Biochemist: The target is a hemerythrin-like domain-containing protein from Polyporaceae.

Target sequence: MSLDIIEILKTDEDNIHDLYIRWKAAQTTDKIAIGNTLMREMFVHGDAKSISVYNSFEYNLGLKKDADMNRKVHDQIKQYILEADRAQPGSQEYDSAIKRAVDIFLQHSQAEDQQLRQAEKKLSVEESDKLARAFLKARRNASTNQLSPKKEFVSVKTPLPQV

Starting minibinder: MDKQIEKIKELIEKIKKALEKGDNVALEFFKMKLSHIDNSKLKVKKTEEFKKLMEDALEFLEEEEKEAKDIELKQIIQELMKELEDIMAD

Here is the predicted structure of the unmutated complex.
Amino acid sequence: MSLDIIEILKTDEDNIHDLYIRWKAAQTTDKIAIGNTLMREMFVHGDAKSISVYNSFEYNLGLKKDADMNRKVHDQIKQYILEADRAQPGSQEYDSAIKRAVDIFLQHSQAEDQQLRQAEKKLSVEESDKLARAFLKARRNASTNQLSPKKEFVSVKTPLPQV
Amino acid sequence: MDKQIEKIKELIEKIKKALEKGDNVALEFFKMKLSHIDNSKLKVKKTEEFKKLMEDALEFLEEEEKEAKDIELKQIIQELMKELEDIMAD
């Protein structure tokens, strides 16, 4: 079965967007677990892209300038995640850092879609499948050692209380 | 309504095919797609068709977990079962 890198990235990014929607709607205690998951997913997504998608941009597709720029954007996202990680959950500093990290993440993902579609035109089905598989392997194996240890996480499927 | 159960059926069939081929990476992707399903929006959750689909899928995955020799594959199957249980949860 051939995997599509664009579909996979979109799926992961949609999951992150849904986590953010839940985060905004959550009560204070639920916000901590959702926020921890949101921070992890954004951190892992950026690192996985860096060693898969952006490596392909740089070394295989002649797109080093785009790769460097995209890595810098994910570095900026990480800095806001680290700011949130050091802040007290429930504080304005925590909320502002999470919101800023997600805003940059979603804007970057949308802008990057054009780059990815152009890059995919240069890839065979086999090359696209290998890139998709490299991203997924990197994502599963990614480390969050830069973040403080966390005890509470949620899945995207954890239902919110119903009225 | 039929869209939701049909989407889940399609994912389960893709999971079965990936398991048959030993494709751990495809399984990771299908797990990611399962995690996107918000069970609070599932209108078909209480139907007998949905319950049987989920129970059959869980039983199948339990057998595959027992037979898996690869530690990563065992972990991915366990995570898939957790995703299905979360979809079923009330």
């Amino acid at each position: 079965m051939s995997l599509d890198i664009i579909e996979i990235l979109k799926t992961d990014e949609d999951n992150i967007h849904d986590l953010y929607i839940r985060w905004k709607a959550a009560q204070t205690t639920d916000k901590i677990a959702i926020g921890n998951t949101l921070m992890r997913e954004m951190f892992v997504h950026g690192d996985a892209k860096s060693i898969s998608v952006y490596n392909s941009f740089e070394y295989n597709l002649g797109l080093k300038k785009d790769a460097d720029m995209n890595r810098k954007v994910h570095d900026q996202i990480k800095q806001y995640i680290l700011e949130a990680d050091r802040a007290q959950p429930g504080s304005q500093e925590y909320d502002s850092a999470i919101k800023r990290a997600v805003d940059i993440f979603l804007q970057h993902s949308q802008a990057e879609d054009q780059q990815l579609r152009q890059a995919e035109k240069k890839l065979s089905v086999e090359e696209s499948d290998k890139l998709a598989r490299a991203f997924l392997k990197a994502r599963r194996n990614a480390s969050t050692n830069q973040l403080s240890p966390k005890k509470e996480f949620v899945s995207v499927k954890t239902p919110l209380p119903q009225v | 309504m039929d869209k939701q159960i049909e989407k889940i059926k399609e994912l389960i069939e893709k999971i079965k095919k990936a398991l048959e081929k030993g494709d751990n990476v495809a399984l990771e992707f299908f797990k990611m797609k399962l995690s996107h399903i918000d069970n609070s929006k599932l209108k078909v959750k209480k139907t007998e068709e949905f319950k049987k689909l989920m129970e059959d899928a869980l039983e199948f995955l339990e057998e595959e977990e027992k037979e898996a020799k690869d530690i990563e594959l065992k972990q991915i199957i366990q995570e898939l079962m957790k995703e299905l249980e979360d979809i079923m949860a009330d």

Structural biologist: Every structure and binding outcome here comes from computation rather than experiment.

Biochemist: After I76V+I87A, does binding to the target go down?

Structural biologist: No, predicted binding stays about level, so the starting design remains the template, our best so far. Both edits shorten side chains in binder helix 4. Ile76 rests against the target's Arg140, which valine only grazes, and Ala87 gives up the contact with target Lys157. Binder Ser35 and Glu72 also lose polar links. Apparently neither isoleucine's full bulk is essential.

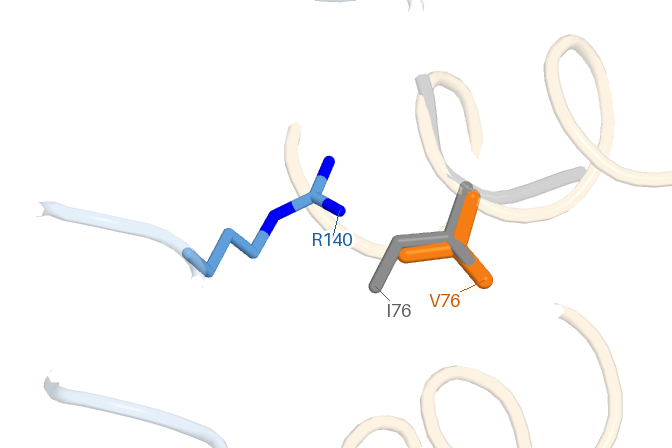
I76V beside target Arg140, with the old side chain gray, the new one orange and the target blue. Each close-up shows one of several predicted models, with close polar atoms joined by dashes; the discussion ignores those that don't recur across predictions.

Biochemist: Is Q75E+D90N harmful or helpful?

Structural biologist: Helpful in the prediction, and this becomes the template. In binder helix 4, Gln75 only brushes target Arg140, whereas the negatively charged glutamate forms a salt bridge with it. At the binder's tail, Asp90 skims target Pro159, while Asn90 settles against Leu160. The new bridge plausibly helps, though binder Glu72 loses its own to Arg140 and the edits share the credit.

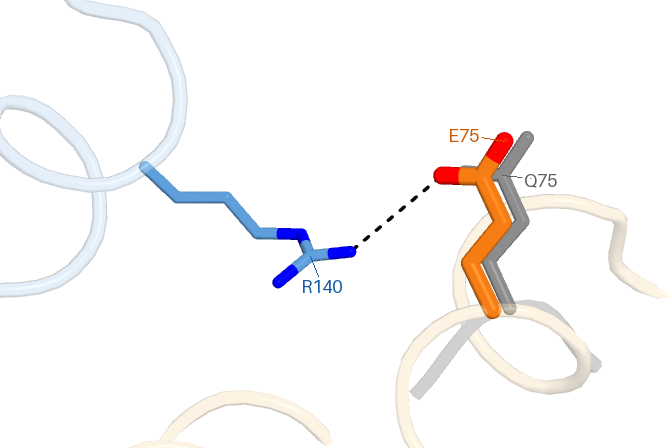
Q75E with target Arg140.

Biochemist: Does M32Y+E75Q favour or disfavour binding?

Structural biologist: It strongly disfavours predicted binding, and no reliable complex emerges. Met32, in binder helix 2, nestles among the target's Ile8, Thr11, Asp12 and Arg139, where a rigid aromatic ring may not fit. E75Q removes the bridging charge, but the starting design docks with Gln75, so I suspect the tyrosine more.

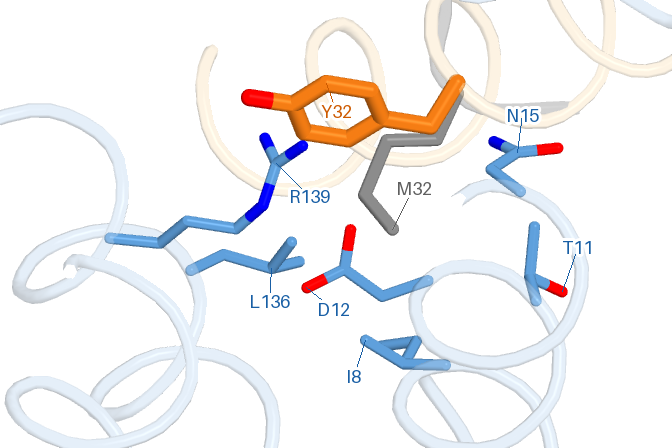
M32Y laid onto the template's pose, near target Ile8, Thr11, Asp12 and Arg139.

Biochemist: Does F30M+E72V strengthen the binder's hold?

Structural biologist: No, modelled binding gets weaker. Methionine at binder position 30, in helix 2, still meets target Met1, but without phenylalanine's broad ring. In helix 4, Glu72 lies along target Arg140, which valine hardly reaches. Losing the ring, or the long acidic side chain, could explain the drop.

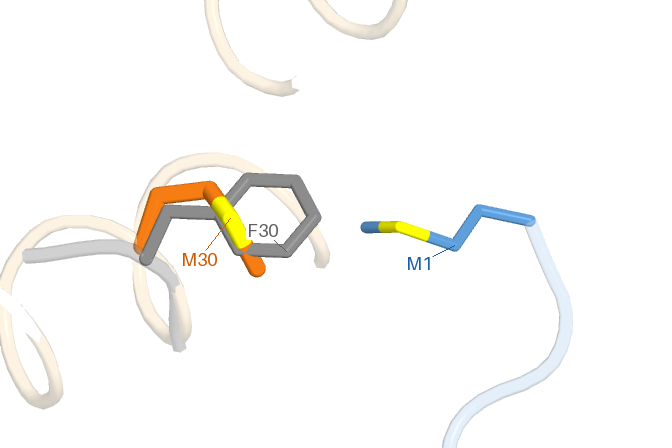
F30M with target Met1.

Biochemist: What consequence does I37V+I76Q have?

Structural biologist: Binding is predicted to weaken. Binder Ile37, in helix 2, has no lasting target contact, and valine just skims target Lys157. Gln76 still lies against target Arg140, but offers its hydrocarbon stem a more polar neighbour than isoleucine. Elsewhere, the binder's Met32 loses a backbone hydrogen bond to target Asn15, while Phe29 and Glu72 gain contacts, so the cause is unclear.

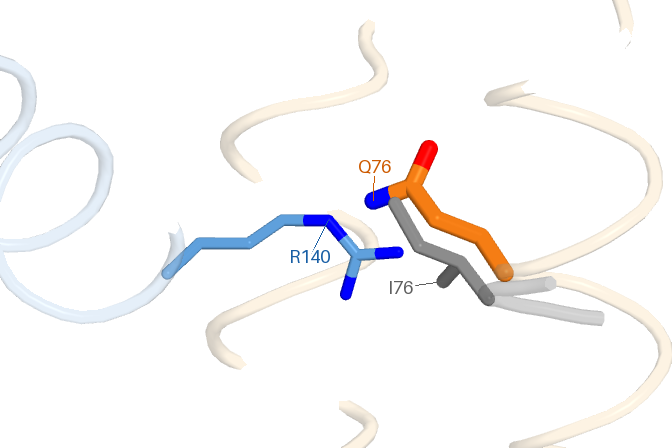
I76Q with target Arg140.

Biochemist: Does F29Q+D86Y reduce how well the binder holds on?

Structural biologist: Yes, the expected hold is greatly reduced, with no trustworthy docking. Phe29, in binder helix 2, covers the target's Glu7 and Ile8, and polar glutamine is probably a poor substitute over that isoleucine. Asp86, in helix 4, only brushes target Ser155 and Lys157, though a bulky tyrosine there could also interfere.

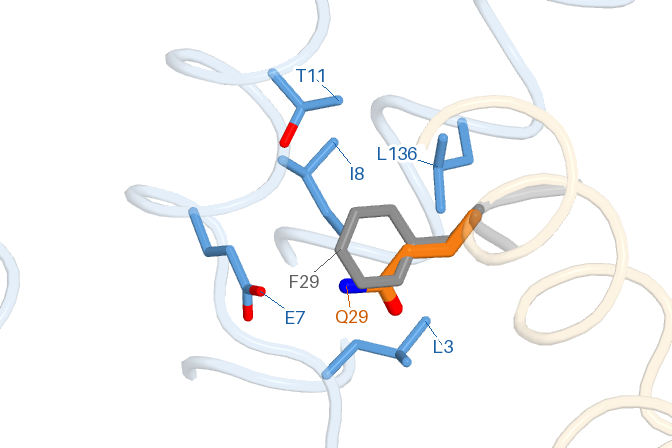
F29Q laid onto the template's pose, near target Glu7, Ile8 and Leu136.

Biochemist: After E28Q+E72D, does binding go down?

Structural biologist: Yes, it goes down in the model. Glu28, in binder helix 2, forms salt bridges with the target's Arg139 and Arg140. Neutral glutamine still leans on Arg140 but loses the bridges. Binder Asp72 keeps its charge but, being shorter, loses steady contact with Arg140. These arginines seem to call for both charge and reach.

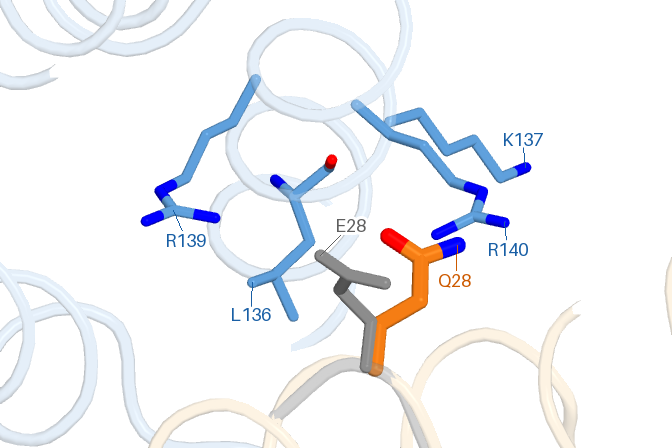
E28Q with target Arg139 and Arg140.

Biochemist: Is D23E+N90W harmful or helpful?

Structural biologist: Harmful, the prediction says. In the binder loop before helix 2, Glu23 preserves aspartate's salt bridge to target Arg133. At the tail, Trp90 keeps asparagine's contact with target Leu160 and adds Pro159. The contacts don't explain the loss, and covering more surface is no guarantee of improvement.

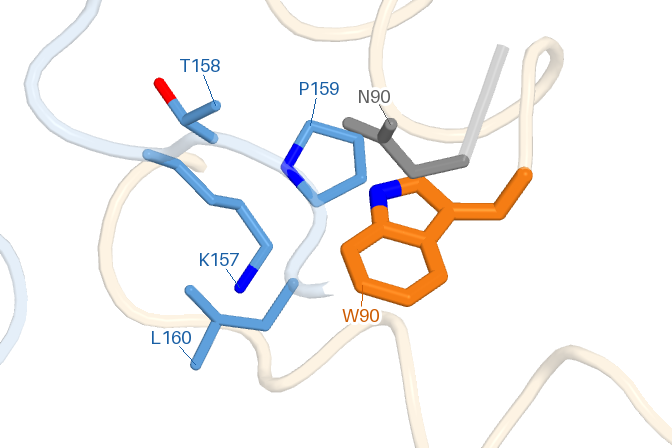
N90W with target Pro159 and Leu160.

Biochemist: Does D23E+F30L favour or disfavour binding?

Structural biologist: It heavily disfavours computed binding. Binder Glu23 again bridges to target Arg133, and Leu30 still touches target Met1. Binder Phe29 picks up target Leu3, while Met32 loses its backbone hydrogen bond to Asn15. Such modest changes hardly account for so large a fall. Position 30 may prefer a ring, but D23E features in the previous setback too.

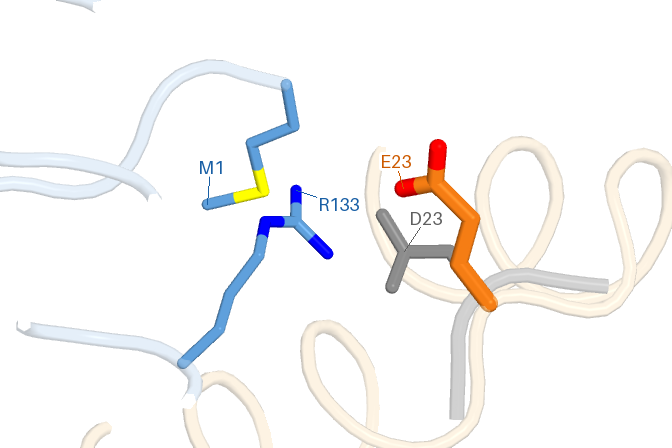
D23E with target Met1 and Arg133.

Biochemist: Does K33M+E72K strengthen the hold?

Structural biologist: No, predicted binding gets far weaker, and the binder finds no dependable position. Lys33, in binder helix 2, pairs with target Glu7, a salt bridge that methionine cannot make. E72K puts a positive charge where glutamate lay against target Arg140. Lost attraction and new repulsion may both contribute.

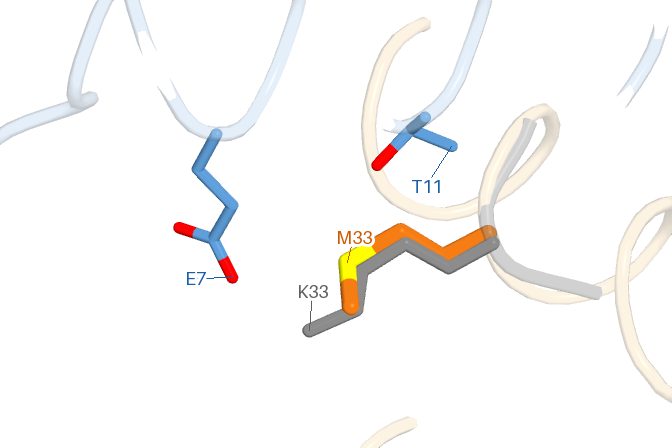
K33M with target Glu7 and Thr11.

Biochemist: What consequence does V25Y+F29L have?

Structural biologist: Modelled binding becomes much weaker. Early in binder helix 2, Tyr25 meets the same target residues as valine, Arg133, Leu136 and Lys137, so its bulk finds no new partner. Leu29 retains target Ile8 but loses Glu7. Crowding at 25 or thinner coverage at 29 could be responsible.

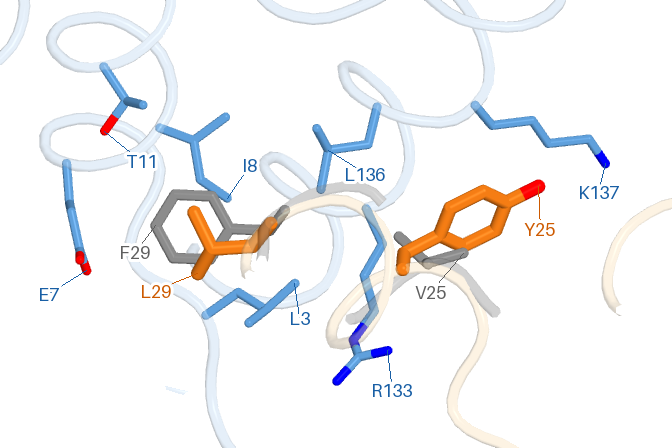
V25Y+F29L with target Glu7, Ile8, Arg133, Leu136 and Lys137.

Biochemist: Does D38A+S40G reduce the hold?

Structural biologist: No, the predicted hold becomes much firmer, making this the template. Late in binder helix 2, Asp38 grazes target Thr158, and alanine grazes Val156 instead. In the following loop, Ser40 has no steady partner, and glycine just brushes target Asp18.

The larger changes are in other binder residues. Asn39 gains a hydrogen bond to target Asn15, Lys41 meets Ile21, and Phe29 reaches Thr11, although Met32 and His36 lose their hydrogen bonds to Asn15. Removing a charge and adding glycine's flexibility may let this stretch settle better against the target helix.

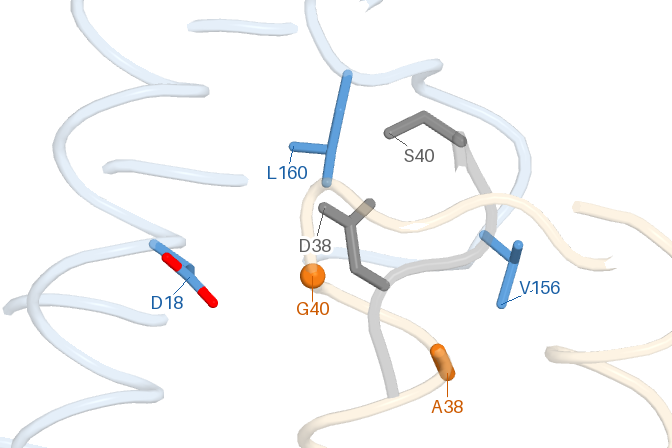
D38A+S40G near target Asp18 and Val156, with the old binder laid onto the new pose.

Biochemist: After M32H+H36K, does binding go down?

Structural biologist: Yes, it drops sharply in the prediction, leaving no credible pose. Histidine puts a polar ring into binder Met32's niche by target Ile8 and Thr11. One turn along, binder His36 lies against target Asp14 and Asn15 and hydrogen-bonds to Asp18. Lysine might seem suited to those acids, but may not reproduce the ring's fit.

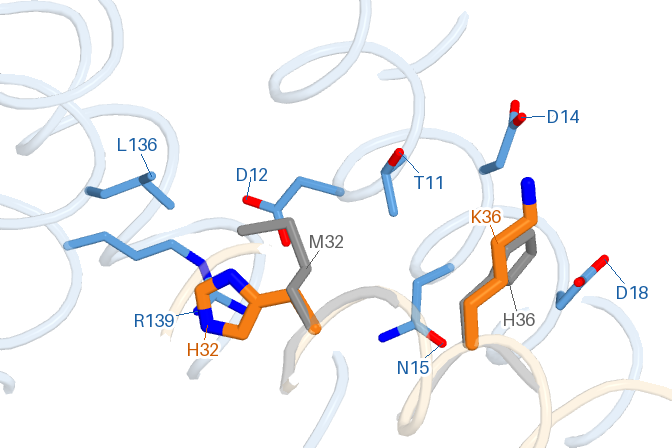
M32H+H36K laid onto the template's pose, near target Thr11, Asp14, Asn15 and Asp18.

Biochemist: Is A26S+N39Q harmful or helpful?

Structural biologist: Harmful, going by the model. In binder helix 2, Ser26 gains a hydrogen bond to target Arg133, which alanine only skims. Gln39 keeps asparagine's bonds to target Asn15 and Arg22 and adds one to Asn15's backbone, but trades Leu19 for Asp18. Binder Met32 and His36 gain backbone bonds to Asn15, yet His36 loses its bond to Asp18 and Lys41 leaves Ile21. The longer amide may disturb its neighbours' fit.

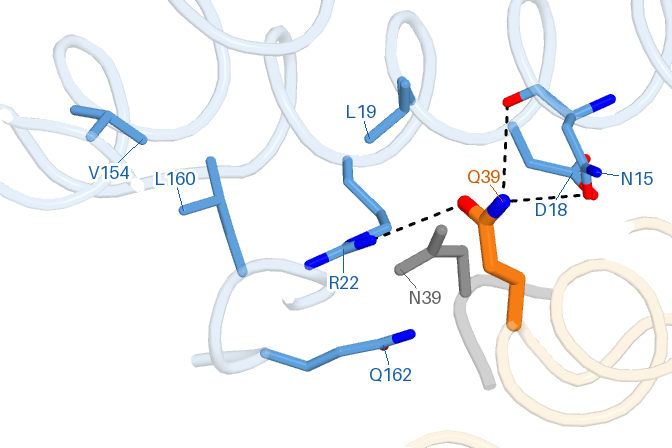
N39Q with target Asn15, Asp18, Leu19 and Arg22.

Biochemist: Does M32L+E79R favour or disfavour binding?

Structural biologist: It greatly disfavours expected binding. Branched Leu32 on the binder keeps target Thr11 and Asp12 but loses Ile8 and Arg139. In helix 4, Glu79's salt bridge to target Arg140 gives way to two positive charges close together, and binder Glu28 and Ile76 no longer rest against that arginine. Repulsion probably compounds a poorer fit at 32.

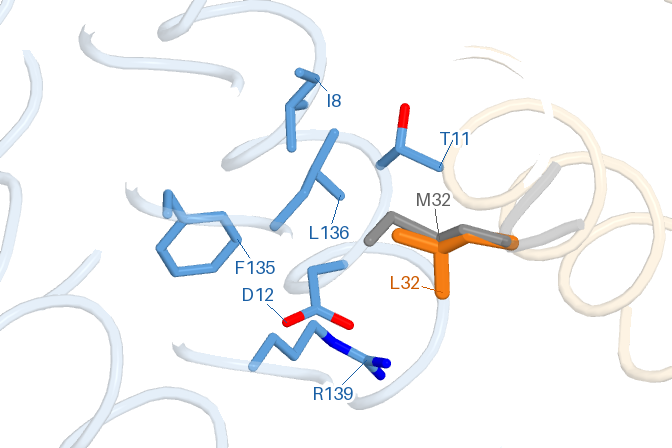
M32L with target Ile8, Thr11, Asp12 and Arg139.

Biochemist: Does M32Y+S35Y strengthen the hold?

Structural biologist: No, computed binding gets far weaker, with no convincing complex. Binder Ser35 only grazes target Asn15, so these edits put large rings on successive turns of helix 2, possibly without room for them. Every replacement of Met32 so far accompanies a large loss, suggesting its slender, flexible chain matters, though each comes with another edit.

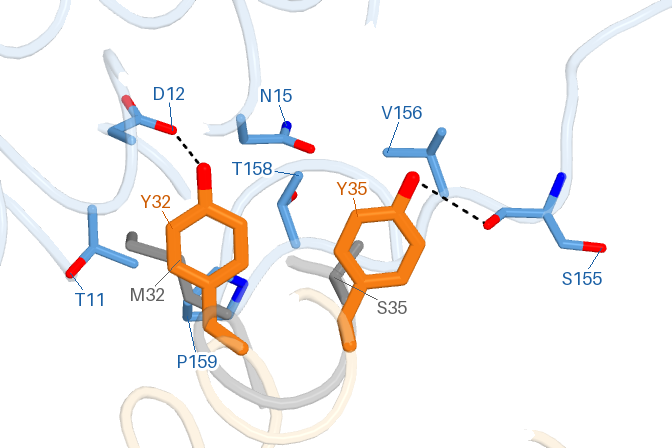
M32Y+S35Y laid onto the template's pose, near target Thr11, Asp12 and Asn15.

Biochemist: What consequence does F29Y+A38D have?

Structural biologist: Predicted binding becomes much weaker. Binder Tyr29 keeps target Glu7, Ile8 and Thr11 and adds a hydrogen bond to Glu7, but loses Leu136. Binder Asp38 swaps alanine's light touch on target Val156 for a salt bridge to Lys157. Those polar gains may not repay the cost of shedding water, and restoring Asp38 may undo part of the earlier improvement.

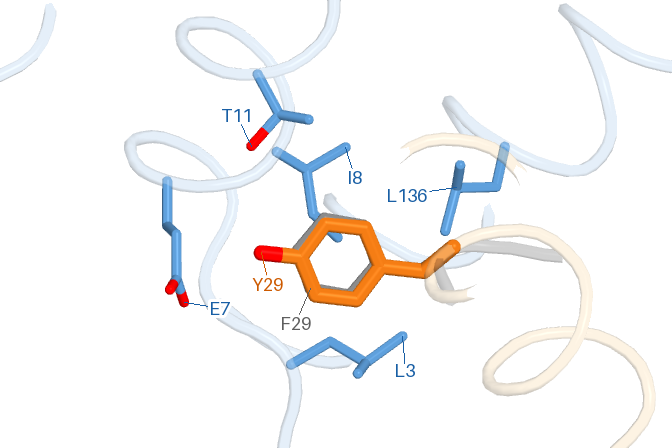
F29Y with target Glu7, Ile8, Thr11 and Leu136.

Biochemist: Does K82Q+D86N reduce the hold?

Structural biologist: No, the modelled hold becomes firmer, and both edits are kept. They replace charges in binder helix 4 with neutral amides. Lys82 has no steady partner, whereas glutamine rests against target Ser155. Asp86 lies against target Val156, while asparagine only brushes Val154 and Ser155. Neutral groups may suit this uncharged stretch of target loop better.

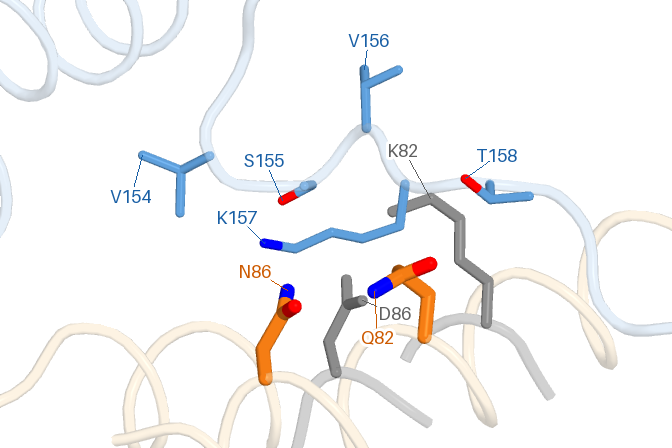
K82Q+D86N with target Val154, Ser155 and Val156.

Biochemist: Which design comes out best overall?

Structural biologist: The one carrying D38A+S40G+Q75E+K82Q+D86N+D90N. It is predicted to bind far better than the start, with a confidently modelled interface.

Final sequence: MDKQIEKIKELIEKIKKALEKGDNVALEFFKMKLSHIANGKLKVKKTEEFKKLMEDALEFLEEEEKEAKDIELKEIIQELMQELENIMAN

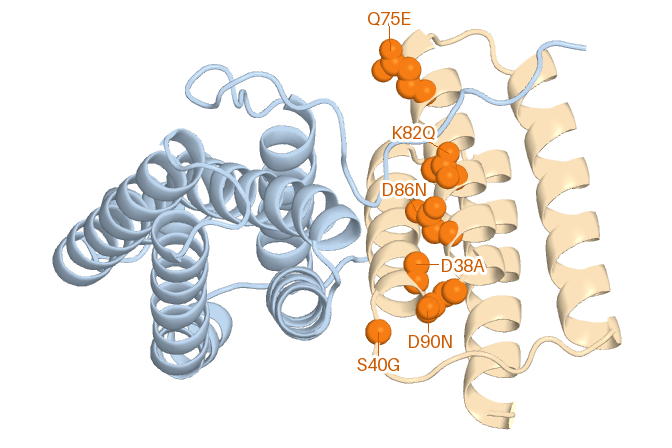
The whole final complex, with the target pale blue, the binder pale orange and side chains that differ from the start as orange spheres.

Biochemist: What does this target want from a binder?

Structural biologist: Paired edits leave individual contributions uncertain, but the predictions favour closely fitting hydrophobic side chains on binder helix 2: Val25 against target Leu136, Phe29 over Ile8, Phe30 beside Met1, and flexible Met32 between Ile8 and Arg139.

Around these, they favour complementary charges. The binder's Glu28, Glu72, Glu75 and Glu79 surround target Arg140, with Ile76 alongside, while Asp23 pairs with target Arg133 and Lys33 with target Glu7. Further along, binder His36 and Asn39 hydrogen-bond to the target's Asn15, Asp18 and Arg22 patch, and Lys41 leans on Ile21. Small residues are favoured at binder positions 38 and 40, and neutral amides at 82 and 86.

The predictions argue against rings or branching at binder position 32, polar or smaller replacements for Phe29, and new positive charges near target Arg140. They also caution against prizing an extra hydrogen bond or salt bridge when it comes at the expense of the existing fit.